# Designing a minibinder for a YbaB/EbfC family protein

The target is a YbaB/EbfC family DNA-binding protein from Pseudonocardiaceae.

Target sequence: MAHYRDQRASALDYQRRLGEVAATATSPRRVVSVTVGGQGQVTDVSFPTGAYKRMAPAELASAILSTIAEARDKALDEAADLLAPMLPPGLDARQVMRGQADIGAVLPPEPPVVGLTEEEL

Starting binder: SYYEMYEYYYNLLKIIANHQANFLFGGDKKLDKEVEEILEKNRYKSPKKTYKKLEKLFKKYKKEQQ

Predicted structure:
């Protein structure tokens, strides 16, 4: 099966699609809106209404921080959906990206060598 | 081929580690270089052991942020 060649093409497509991820979250009352890219980077912060002008600084800071977190979670979901087809069975792409998956449990000590022994190489 | 199997796991680990580095540490250039070094140095070695080295690196960076 040409599985490894298919993975290279999939990896290039993955990288292209990851570069296109732009996930936006907007706070309640549309105070602030944040856009996050596929690698978790904040790329835009905007204030679509004038509501921020009537907020205490601490209240505004809290809304911005929570909206960034929401946008990052959306971006992570989109990136995880792109990654999932490339993962071995049994791994959750979201948990993998957050460092919460036991990836070591599903990785081989050595890649399988079909029809060969170590001595034949 | 034998080398194609190792390339598969190298690319998989590279994708995973780069994402973890970005989402956990915000794209630190020093960390990115250290991730690349581990991946290249272990390109034709155990995928399982290679990932454990990456885990150790990330644990070190997590402690430095605290």

All structures and binding effects here come from computation, not from experiment.

## 1. Q20→L

What does Q20→L do in the binder's first helix? The modelled interaction gets stronger. Glutamine hydrogen-bonded to the backbone of target V96 and lay against M97. Leucine gives up that bond, keeps M97 and adds G99, suggesting that nonpolar contact is worth more here. Binder K49 also gains a salt bridge to target E110. This variant becomes the incumbent.

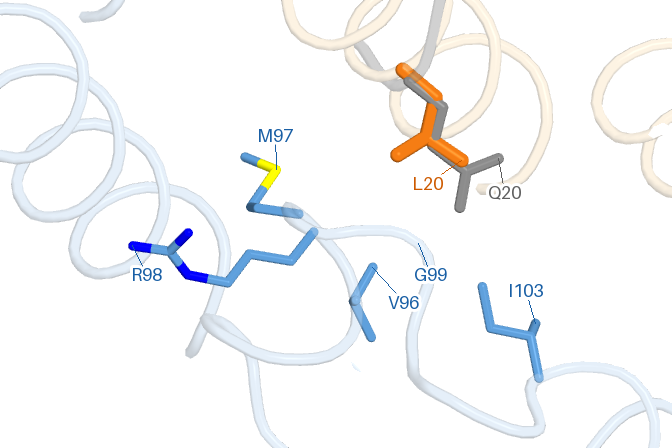
Q20→L beside target V96, M97 and G99, with the old side chain gray, the new one orange and target residues blue. Dashes in these pictures mark polar contacts in a single prediction; only those that persist from model to model count as bonds in the text.

## 2. S1→D + E4→Y + H19→F

How does the binder fare with S1→D + E4→Y + H19→F, running from its tip into the first helix? The result is a predicted gain. H19 touched target M97 and hydrogen-bonded to its backbone; phenylalanine instead reaches L18, A79 and M97, a nonpolar cluster that should suit its ring. The new tyrosine bonds to the backbone of target M1, while the aspartate finds no lasting partner. Credit cannot yet be divided, and all three mutations carry forward.

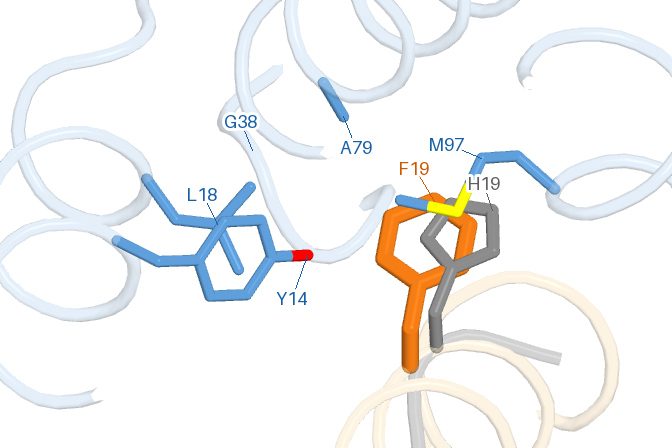
H19→F among target L18, A79 and M97.

## 3. L12→K + L20→Y + Y51→P

What about L12→K + L20→Y + Y51→P, spanning the first and third helices? This is a far poorer predicted binder, with no reliable placement on the target. Binder L12 had rested on target P88, and Y51 on I103, G104 and L107. Lysine brings charge to a nonpolar contact, and proline removes a ring and can disrupt a helix; either could contribute.

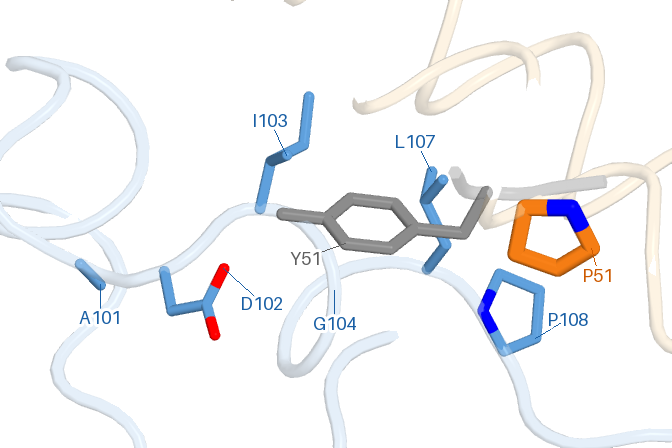
Y51→P near target I103, G104 and L107.

## 4. F19→L + F23→S + Y51→V

Suppose three rings give way to smaller side chains, with F19→L + F23→S + Y51→V? The modelled interaction gets much weaker. Binder F23 covered target Q39, G40, R72, A75 and L76. The binder now shifts, and serine bonds to the backbone of R98 and G99 instead. Leucine trades target L18 and A79 for L83 and V96, and valine loses G104. The smaller groups probably cannot hold the original arrangement.

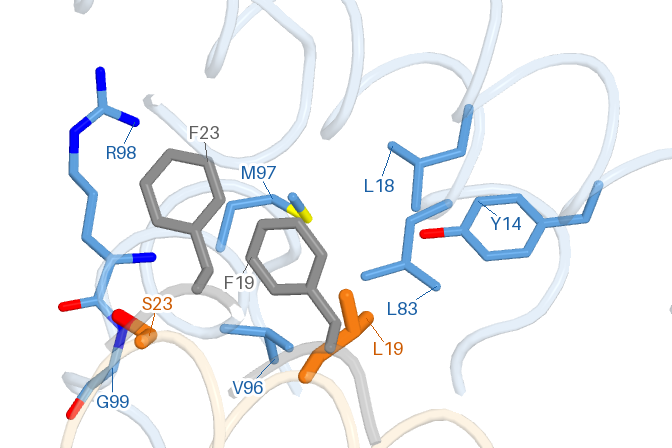
F23→S and F19→L near target L83, M97, R98 and G99.

## 5. E7→Y + Y9→V + L12→F

Where does E7→Y + Y9→V + L12→F, all in the first helix, leave us? It underperforms in silico by a wide margin. Valine keeps target P108 but loses L107, phenylalanine moves from P88 to L87 and L107, and the new tyrosine only grazes the target. Moving bulk from position 9 to 12 may fit this surface poorly.

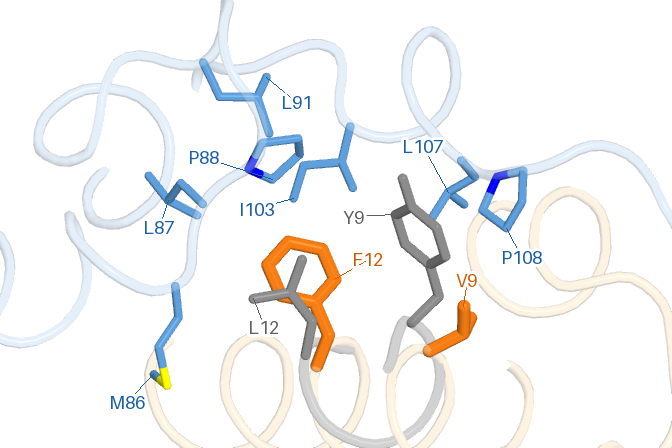
L12→F and Y9→V near target L87, P88, L107 and P108.

## 6. N11→Q + F23→D + K48→E

What follows from N11→Q + F23→D + K48→E, which adds acids to the first and third helices? A large predicted loss follows, and the binder cannot be placed with confidence. Aspartate is a plausible culprit, putting a small charged group where a ring lay against target A75 and L76. However, the charge also reverses at binder K48, which touched target L107.

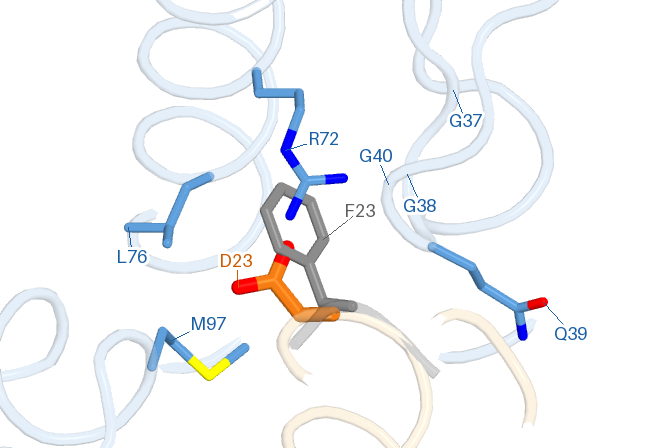
F23→D near target G40, R72 and L76, with the variant laid onto the earlier design's pose.

## 7. Y4→L + Y9→R + S46→D

How does Y4→L + Y9→R + S46→D, altering the first helix and a loop, compare? It is a poorer predicted binder. Leucine loses the bond to target M1. Arginine gains a backbone bond to target P108 but gives up L107. Aspartate no longer touches target E110 as serine did, perhaps because like charges repel.

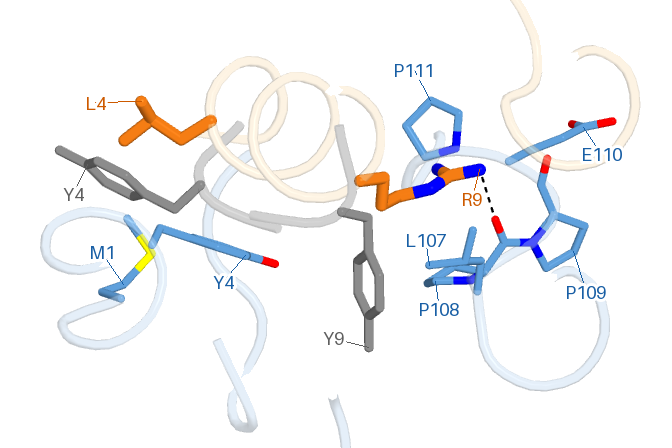
Y9→R and Y4→L near target M1, Y4, L107 and P108.

## 8. F19→H

What if F19→H alone restores the original histidine? The modelled interaction gets weaker. The backbone bond to target M97 returns, but the contacts with L18 and A79 disappear. This single mutation isolates a preference for phenylalanine, apparently because covering the nonpolar cluster outweighs that hydrogen bond.

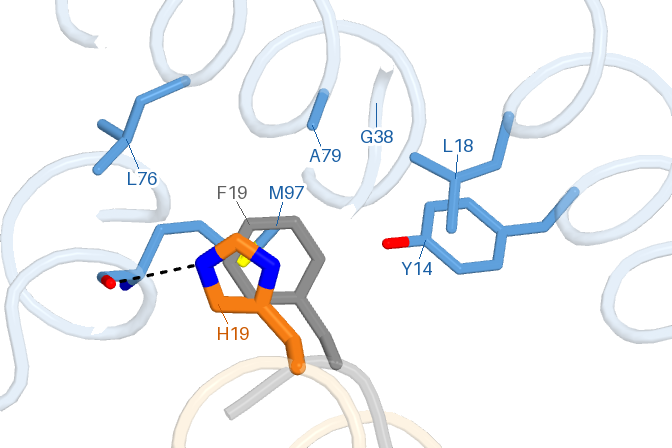
F19→H beside target L18, A79 and M97.

## 9. L13→R + F23→Y + L24→F

Now consider L13→R + F23→Y + L24→F in the first helix: what changes? The variant underperforms badly in silico. Tyrosine retains target G40, R72 and L76 but loses Q39 and A75, so its hydroxyl may be awkward here. Arginine finds no stable partner, and the new phenylalanine merely brushes target M97. Binder I16 also loses target I103.

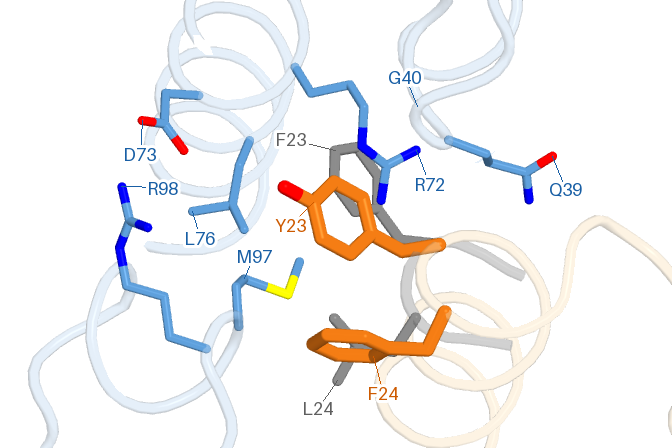
F23→Y and L24→F near target G40, R72, L76 and M97.

## 10. L12→F + F23→W + Y51→R

What comes of L12→F + F23→W + Y51→R, with two enlarged side chains and a new charge? The predicted loss is large. Tryptophan keeps the old ring's neighbors and adds target G38, A79 and M97. Arginine bonds to the backbone of target G104 and L107 but loses I103, while phenylalanine moves from P88 to M86. The binder shifts, so the extra contacts may come at the expense of overall fit.

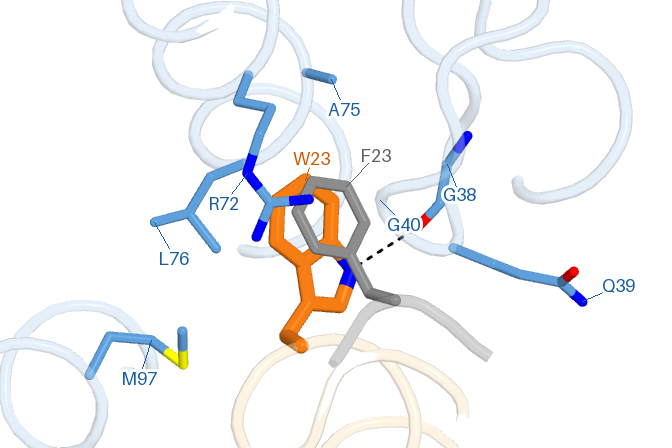
F23→W among target G38, Q39, R72, L76 and M97.

## 11. Y9→R + F19→A + S46→K + K49→R

How does the more positively charged Y9→R + F19→A + S46→K + K49→R perform? It is a much poorer predicted binder, and no dependable complex emerges. The mutations remove rings that touched target L107 and P108 and the L18, A79, M97 cluster, and alter both residues beside E110. Lost nonpolar contact is a likely contributor.

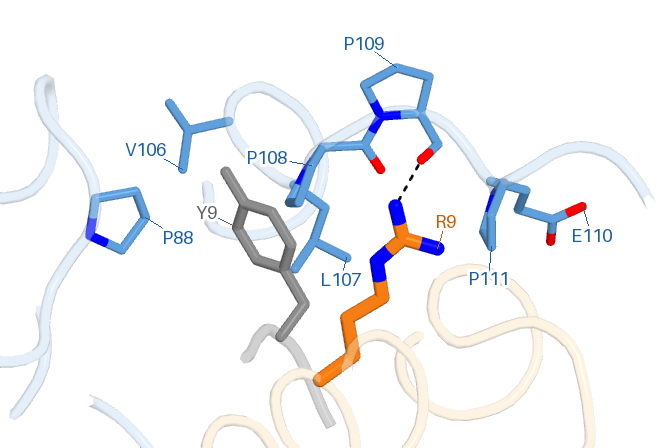
Y9→R near target L107 and P108.

## 12. Y4→E + L13→Y + F19→H

What should we expect from Y4→E + L13→Y + F19→H along the first helix? The modelled interaction weakens sharply. Glutamate exchanges target M1 and H3 for R5, tyrosine skims L107, and histidine keeps only M97. Histidine was already costly alone, but the contacts do not clearly explain the larger drop.

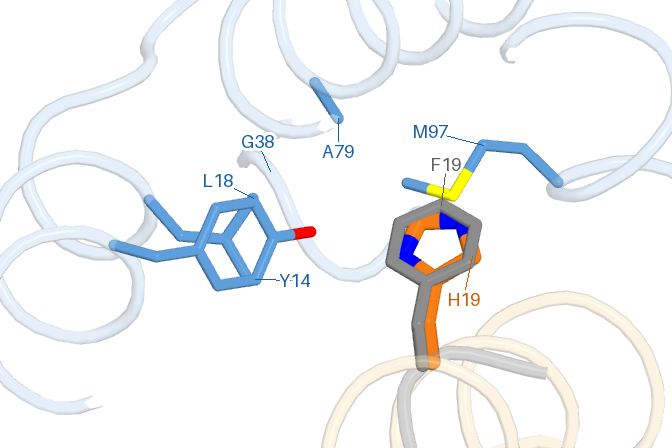
F19→H near target L18, A79 and M97.

## 13. Y4→F + Y6→G + N11→L + F23→I

And Y4→F + Y6→G + N11→L + F23→I, in the same helix? This brings a large predicted loss. The binder shifts, and although phenylalanine reaches target Y4 and Q7 and leucine reaches A11, isoleucine holds none of the contacts of binder F23. Being nonpolar may not suffice at that position, and glycine could also loosen the helix.

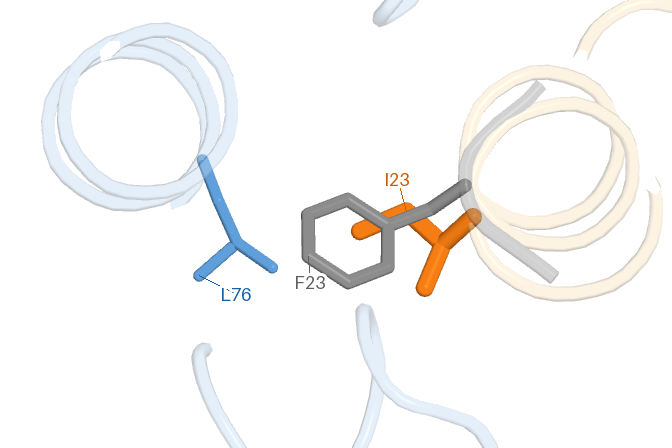
F23→I near target L76, with the old binder laid onto the new pose.

## 14. D1→S + Y4→E + E7→W + Q65→L

What happens with D1→S + Y4→E + E7→W + Q65→L, near the binder's two ends? The variant outperforms the incumbent in silico. Position 7 leaves target Y4 for L121, a nonpolar partner suited to tryptophan, while binder M5 and Y8 pick up target Y4. The restored glutamate meets target R5, which complements its charge. Serine scarcely touches the target, and leucine makes no steady contact. No single mutation can claim the credit, and all four enter the incumbent.

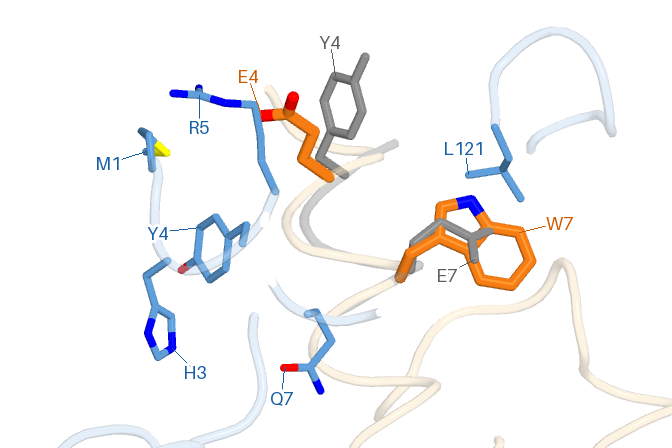
Y4→E and E7→W near target Y4, R5 and L121.

## 15. W7→E + F19→H + E64→K

How does W7→E + F19→H + E64→K, two reversions and a charge swap in the third helix, turn out? It is a far poorer predicted binder. Glutamate loses target L121, and histidine again trades L18 and A79 for a backbone bond to M97. Position 64 stays out of steady contact, so the two reversions seem the likelier cause.

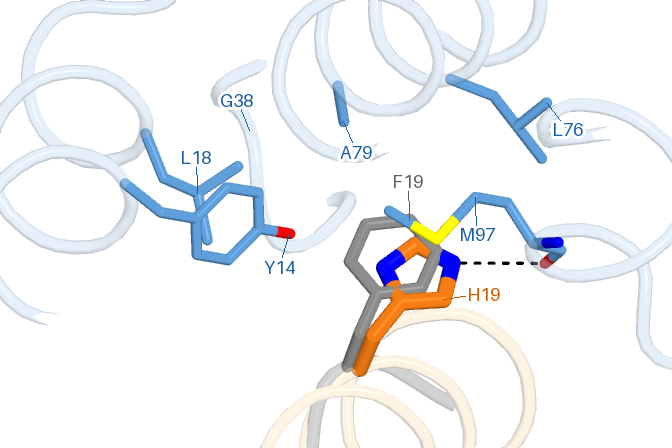
F19→H with target L18, A79 and M97.

## 16. W7→E + F19→H + K49→E

What if the charge swap lies elsewhere in that helix, giving W7→E + F19→H + K49→E? The modelled interaction gets much weaker. Glutamate at position 7 forms a salt bridge with target R8, but the contacts with L121, L18 and A79 are gone. Binder E49 loses lysine's slight contact with target E110 and may repel it. The new salt bridge apparently cannot compensate.

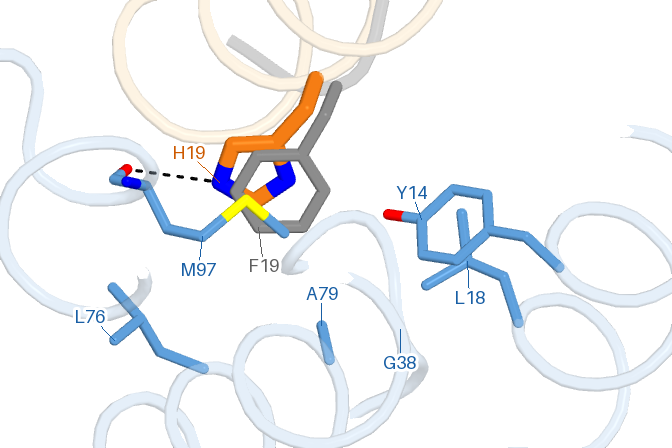
F19→H next to target L18, A79 and M97.

## What this target wants

The best design is variant 14, a far better predicted binder than the start, with a confidently modelled interface. Its net mutations are E7→W + H19→F + Q20→L + Q65→L.

Final binder: SYYEMYWYYYNLLKIIANFLANFLFGGDKKLDKEVEEILEKNRYKSPKKTYKKLEKLFKKYKKELQ

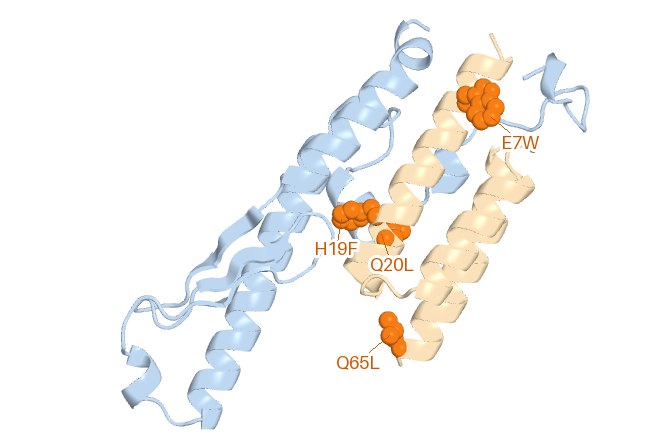
The whole final complex, with the target pale blue, the binder pale orange and side chains that differ from the start as orange spheres.

The predictions favor a largely nonpolar face on the binder's first helix. Single mutations give the clearest evidence: phenylalanine at 19 against target L18, A79 and M97, and leucine at 20 against M97 and G99. Each outperforms a polar residue that bonds to the target's backbone.

Combined mutations give less certain support for keeping binder F23 against target G40, R72, A75 and L76, since every variant replacing it fares far worse in silico. The same caution applies to binder W7 on target L121, Y9 on L107 and P108, L12 on L87 and P88, and Y51 on I103, G104 and L107. Binder Y8, I15 and I16 also carry the interface but were never varied.

The predictions disfavor shrinking these rings, enlarging positions 12 and 23, putting charge on the nonpolar contacts, and placing acids near target E110, although none of these was tested alone.